A helical minibinder against a DUF1307 domain-containing protein

The target, a DUF1307 domain-containing protein from Bacillota: MSDLTHQKSKSTEKAPVTVKKTNKVKVIDCKNDSSQQVTFEAKGDKIQKMTQKFTMGFSDLGITEDMNSEQIQSKINSSLDDKYNSIEGVHVSTQLKDKQVEVTLEMDFKTANIDMLIENNLLDKGEAQSDYVSLKKTQNAFKKEGFACITK

The starting minibinder, 90 residues long: MSLEERRRKRREILRVLRRMEEELKRNGRISEESRRELGRLLRELSGPSSNEFIKFLASIPPQPGVLSVFIALVEAAFDLIDEIEEERER

Co-folded model of the target and the binder:
């Protein structure tokens, strides 16, 4: 039964049954040994937002020190923006730091169309349940891949 | 390794990455064969001391979003490198 979605609602409208603290968005932070991180913001089992970060070194991309970092940043940003800018609920950003590219991918499931995310290869079909993304299933998939998760 | 060979290897790397994305979409997982081929190509392109890119790819979770963005990043970087190498004098 739902025990995390109600209580402390003093609005008499929809007769909600919640405790204010149990209805808060909880945050789960998962990290692995390869500098990858995923953060889930969820209400109960429904993920509301997922943020993924990863880094990649310049040397493995073939980017040398004599290449202009502003030119590299501009090219990467414009290419990622062009590919993802029009997808509702999706935001990709990059930062150059310490000869590495740090990439952040945000997906806001409150505004995104889940079918469009799957079509654009941003979400695995197995993580979606009807019209939401399951925290339990998604977190377990990351744990199986070596991520350690902490609820904040 | 020559300029042309490096460019060919970059295109091969992108091809394998796109195949991995398709495998993930079709099968829910990336095959070990694709991971091994990618590792070989990266070693040939970067030499035996390349560790971070290989470690990153070996650790990619089977989550399409990460792989899709990663491929876009690699493609943008490779396109820029190709342009810069073409502009440098012969």
């Amino acid at each position: 039964m739902s025990d995390l979605t109600h209580q402390k609602s003093k609005s008499t409208e929809k007769a909600p049954v919640t405790v204010k603290k149990t209805n808060k968005v909880k945050v789960i932070d998962c990290k692995n040994d390869s500098s990858q991180q995923v953060t889930f913001e969820a209400k109960g089992d429904k993920i509301q937002k997922m943020t993924q970060k990863f880094t990649m070194g310049f040397s493995d991309l073939g980017i040398t020190e004599d290449m202009n970092s502003e030119q590299i940043q501009s090219k990467i940003n414009s290419s990622l923006d062009d590919k993802y800018n029009s997808i509702e609920g999706v935001h990709v950003s990059t930062q150059l730091k310490d000869k590495q590219v740090e990439v952040t991918l945000e997906m806001d499931f409150k505004t995104a169309n889940i079918d469009m995310l799957i079509e654009n290869n941003l979400l695995d079909k197995g993580e979606a349940q009807s019209d939401y993304v399951s925290l339990k299933k998604t977190q377990n998939a990351f744990k199986k891949e070596g991520f350690a998760c902490i609820t904040k | 390794m020559s300029l042309e060979e490096r460019r060919r290897k970059r295109r091969e790397i992108l091809r394998v990455l796109r195949r991995m994305e398709e495998e993930l979409k079709r099968n829910g997982r990336i095959s070990e064969e694709s991971r091994r081929e990618l590792g070989r190509l990266l070693r040939e392109l970067s030499g035996p001391s390349s560790n971070e890119f290989i470690k990153f790819l070996a650790s990619i979770p089977p989550q399409p979003g990460v792989l899709s963005v990663f491929i876009a990043l690699v493609e943008a970087a490779f396109d820029l490198i190709d342009e810069i190498e073409e502009e440098r004098e012969r």

The site centres on the target's strand residues F54 and M56, with L61, M67, I76 and Y84 extending the hydrophobic surface and D60, D66 and K75 supplying charges. The binder covers it mainly with its fourth helix, helped by its third helix and the neighbouring loops. All structures and binding effects are computed estimates that await experimental confirmation. Each trial mutates the baseline, the best design up to that point.

Once S46F is introduced in the second helix, the design becomes a tighter binder by prediction. Serine only grazes target D60, whereas phenylalanine reaches target L61 and G62. The added nonpolar coverage plausibly outweighs a lost hydrogen bond between binder S50 and target D60. S46F enters the baseline.

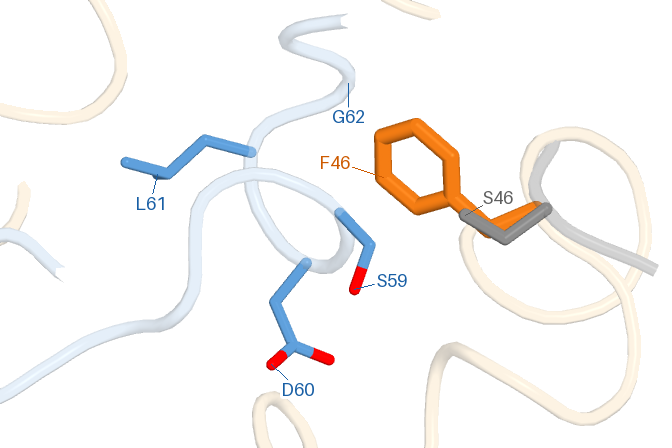
S46F beside target D60, L61 and G62, with the old side chain gray, the new one orange and target residues blue. Throughout, dashed lines are the polar contacts of just the one model drawn; a bond that most other predictions lack is treated as absent in the text.

In comparison to the baseline, the binder carrying E21Q shows no change in predicted affinity. Both side chains rest against target N121 from the first helix, suggesting that the charge matters little. E21 stays.

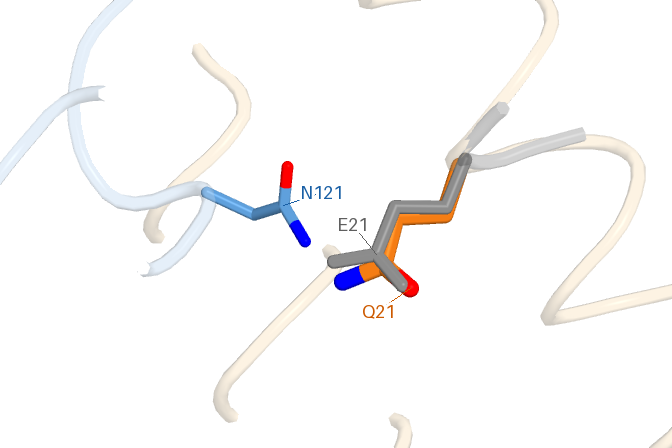
E21Q beside target N121.

A mutation is made in the loop before the fourth helix: Q63Y. The computed outcome for binding is no change. Glutamine hydrogen-bonds to target E127 and touches F142; tyrosine gives up the bond but lies against target M50, L123, E127 and F142. The exchange appears even, and Q63 stays.

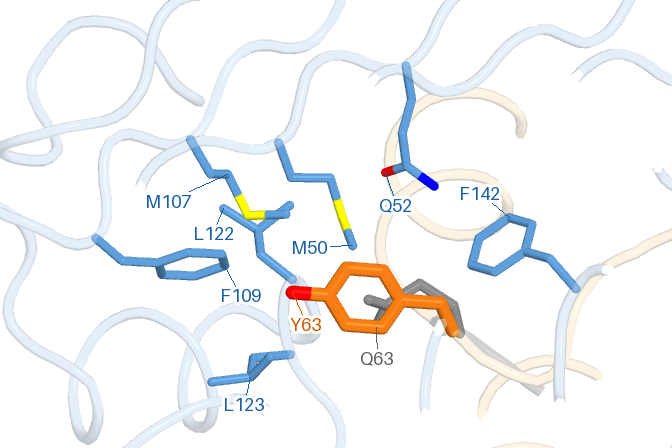
Q63Y among target M50, L123 and F142.

In silico, the S50A variant's affinity is on par with the baseline. This loop serine now only brushes target D60, so there is probably little to lose when alanine makes no lasting contact. The mutation is set aside.

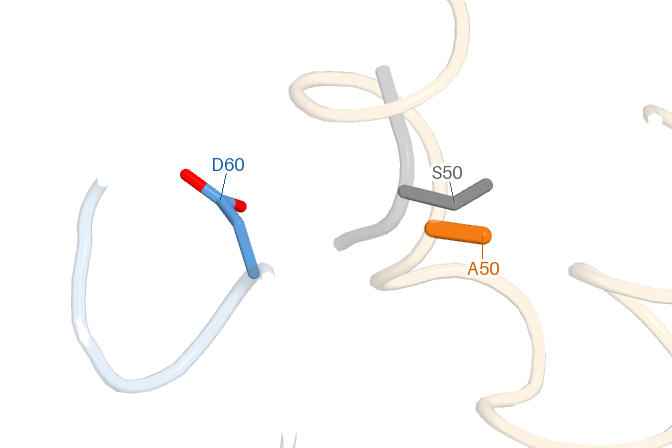
S50A near target D60.

E21A with L73W is expected to weaken binding. Alanine loses the contact with target N121. In the fourth helix, tryptophan keeps leucine's contacts with target L61 and I76 but trades F54 for V101 and V103, while binder V69 also leaves target F54. The bulky ring may unsettle the helix, although neither mutation is tested alone. Both are dropped.

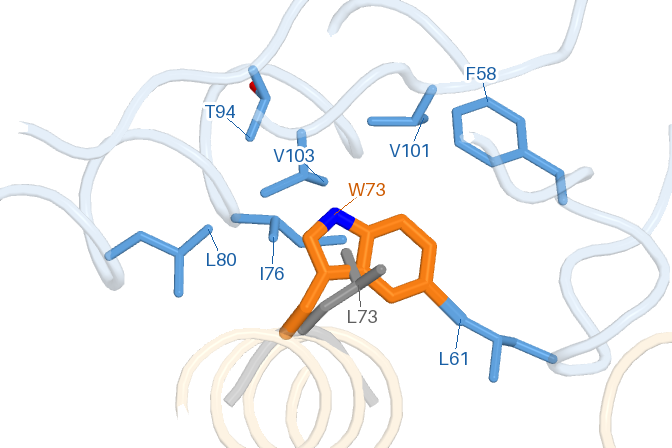
L73W among target L61, I76, V101 and V103.

Here K55S keeps modelled binding steady. The third-helix lysine skims target S34, and serine forms a hydrogen bond to it. Such a bond may gain little over bonding to water, and K55 remains.

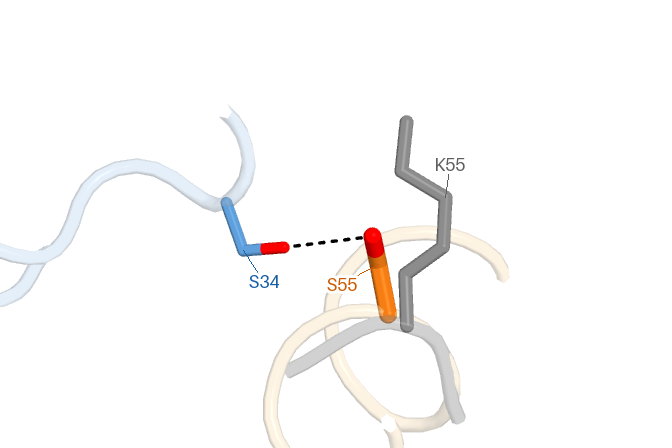
K55S beside target S34.

Once L80Y is introduced, the design is predicted to bind neither more tightly nor more weakly. Tyrosine retains this fourth-helix position's contacts with target Q71, I72 and K75, adding M67 and a hydrogen bond to Q71. Binder I84 meanwhile loses target M67, which may cancel the benefit. L80 stays.

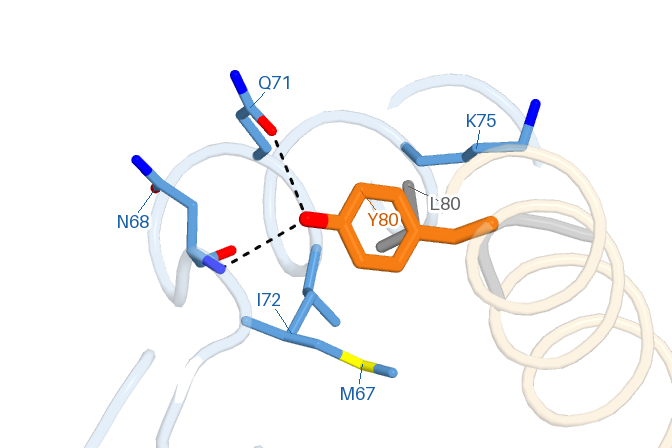
L80Y among target M67, Q71, I72 and K75.

Compared with the baseline, the binder carrying F70W shows the same computed affinity, or nearly so. Phenylalanine in the fourth helix meets target F54 and M56, while tryptophan keeps only M56. New contacts from binder L73 and V74 may compensate. The baseline is unchanged.

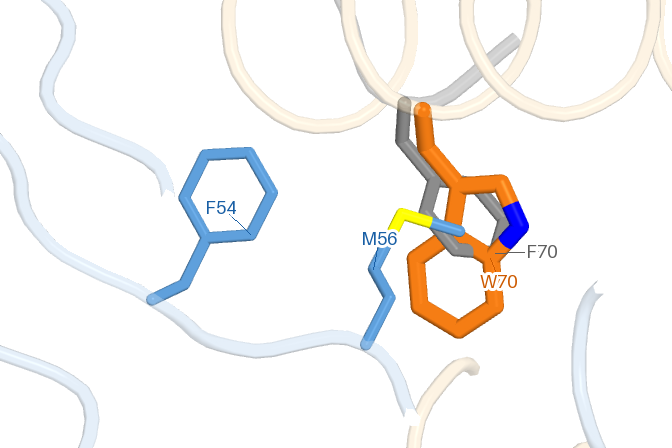
F70W beside target F54 and M56.

A mutation is made farther along that helix: F78Y. The predicted outcome is no change in binding. Either ring makes only glancing contact with target L61, and the hydroxyl finds no target partner. F78 is retained.

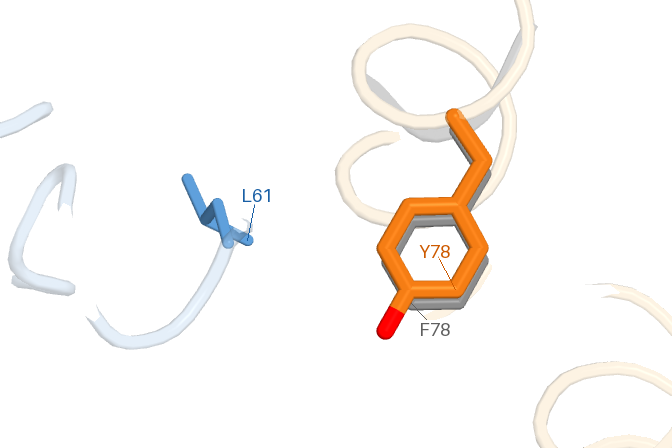
F78Y near target L61.

In silico, the affinity of the variant with P48H and P61S improves over the baseline. Neither residue at loop position 48 holds a contact in this model. In the next loop, serine touches target E145 where proline met F142 and F147, and binder Q63 gains hydrogen bonds to target Q36 and Q52. Removing prolines may let the loops settle more favourably, but the credit cannot be divided. Both mutations join the baseline.

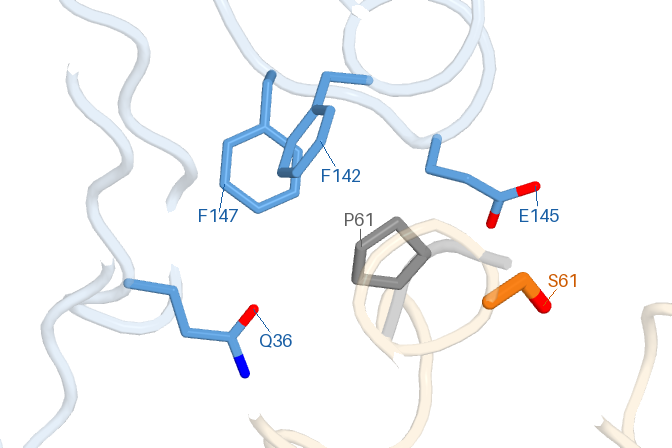
P61S among target Q36, F142, E145 and F147.

D79E is expected to leave binding as is. The longer fourth-helix side chain turns a marginal contact with target K75 into a salt bridge. Its attraction may be offset by the cost of shedding water and ordering flexible side chains. D79 stays.

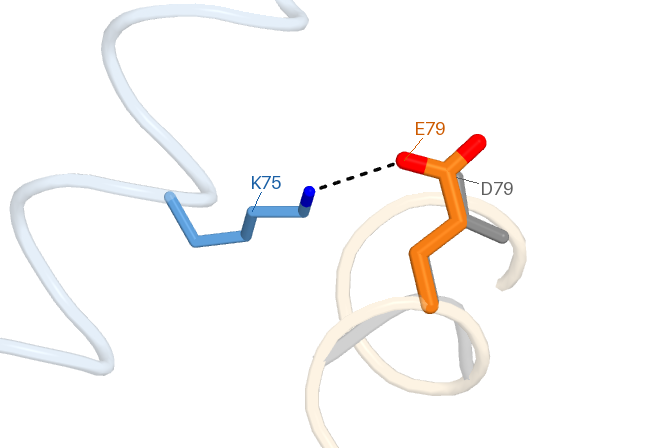
D79E beside target K75.

Here S68A and V69F, early in the fourth helix, together lower predicted binding. Both positions lose their hydrogen bonds to target Y84. Phenylalanine keeps valine's contacts with target F54, Y84, V92 and L105, exchanging target L80 for L122. Lost bonding, crowding by the ring, or both could be responsible, and the pair is discarded.

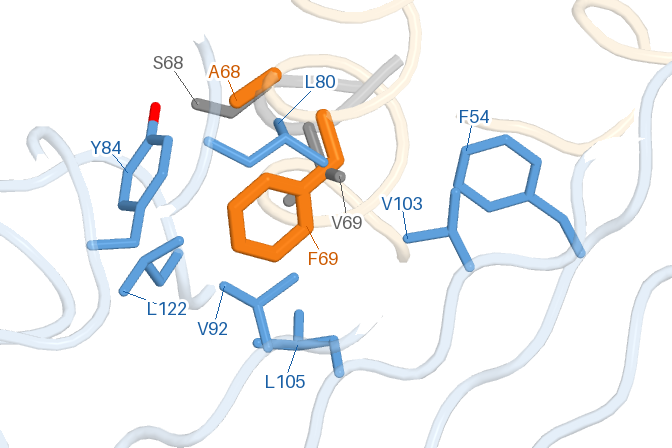
V69F and S68A among target F54, Y84, V92, L105 and L122.

Once F56Y is introduced in the third helix, the design becomes a weaker binder in the model. Phenylalanine lies against target Q36, F54 and M56, with a backbone hydrogen bond to Q36; tyrosine merely touches Q36. The hydroxyl is probably ill suited to this largely nonpolar patch. F56 is kept.

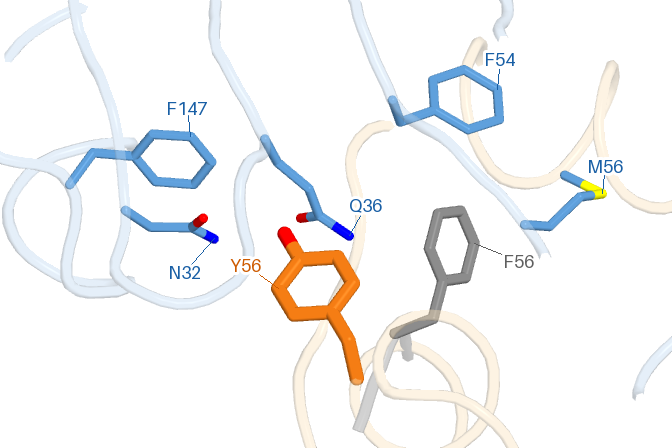
F56Y among target Q36, F54 and M56.

In comparison to the baseline, the binder carrying F70I shows a gain in predicted affinity. Isoleucine meets the same target residues, F54 and M56, so the local contacts do not explain the gain. The smaller side chain may let the binder reseat: binder H48 now hydrogen-bonds to the backbone of target S59, and binder S68 settles against target Y84, though some other contacts lapse. F70I is carried forward.

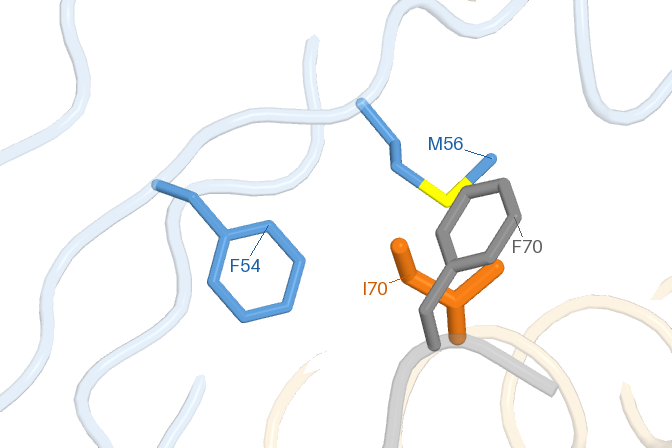
F70I beside target F54 and M56.

A mutation is made in the third helix: K55N. The computed outcome for binding is no change. In this baseline the lysine forms a salt bridge with target D33, while asparagine holds no contact, so the bridge seems dispensable. K55 remains.

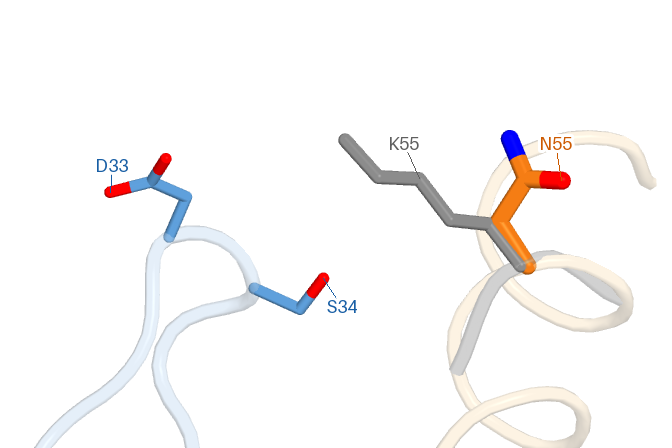
K55N near target D33 and S34.

In silico, the affinity of the variant with H48S and I84K declines sharply relative to the baseline. Serine loses histidine's hydrogen bond and contact with target S59. Late in the fourth helix, lysine abandons isoleucine's contact with target M67, a poor partner for a charge. Either loss could contribute, and neither mutation is kept.

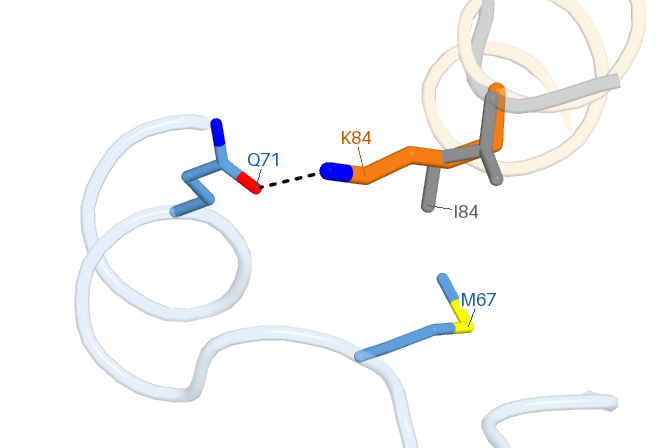
I84K near target M67 and Q71.

H48P with P64K is expected to weaken binding. Restoring proline at 48 removes the interactions with target S59. At the start of the fourth helix, lysine replaces proline's contacts with target L123 and D124 with a backbone hydrogen bond to target Q52. Proline often suits the first turn of a helix, so its removal may also cost rigidity, but the two mutations cannot be judged separately. The baseline stands.

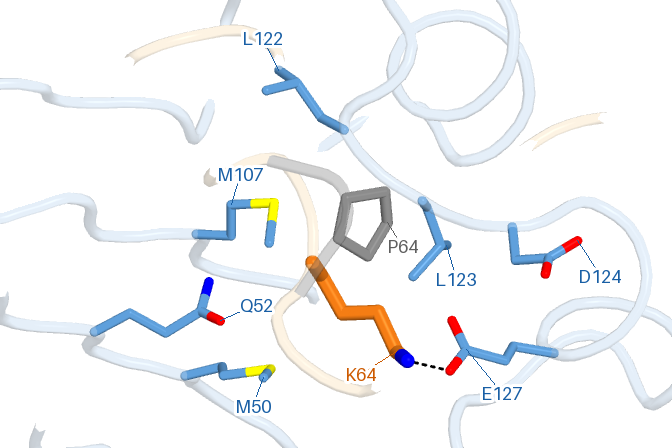
P64K among target Q52, L123 and D124.

The best design carries S46F, P48H, P61S and F70I, and is predicted to bind far better than the start: MSLEERRRKRREILRVLRRMEEELKRNGRISEESRRELGRLLRELFGHSSNEFIKFLASISPQPGVLSVIIALVEAAFDLIDEIEEERER

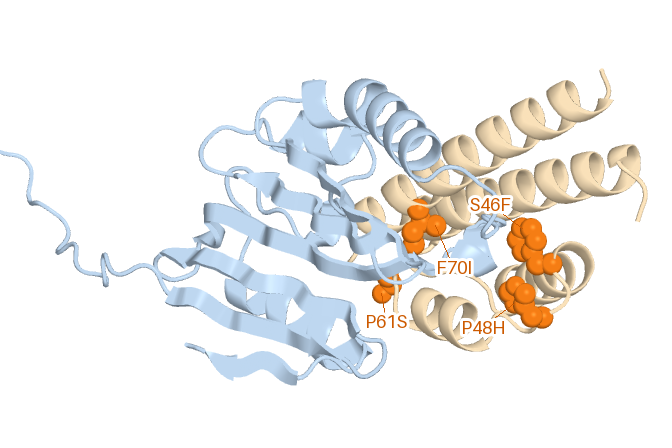
The final complex, with the target pale blue, the binder pale orange and the side chains changed from the start as orange spheres.

For this target, the predictions favor a continuous hydrophobic face with moderately sized side chains at its centre. Binder V66, V69 and I70 cover the strands around target F54, alongside binder F56, where phenylalanine is preferred to tyrosine. Binder L73, L80, I81 and I84 continue the face toward target I76 and M67, and an aromatic ring at binder position 46 adds coverage near target G62. Around this face, the favored design has hydrogen bonds from binder H48 to target S59, binder Q63 to target Q36 and Q52, and binder S68 to target Y84, with serine at 61 and proline at 64.

Extra polar contacts at binder positions 55, 79 and 80 bring no predicted gain, nor do larger rings at 63 and 70. The predictions disfavor a hydroxyl on the ring at 56. With the caution due to paired mutations, they also argue against bulky aromatics at 69 and 73, lysine at 64 and 84, and removing the hydrogen-bonding side chains at 48 and 68.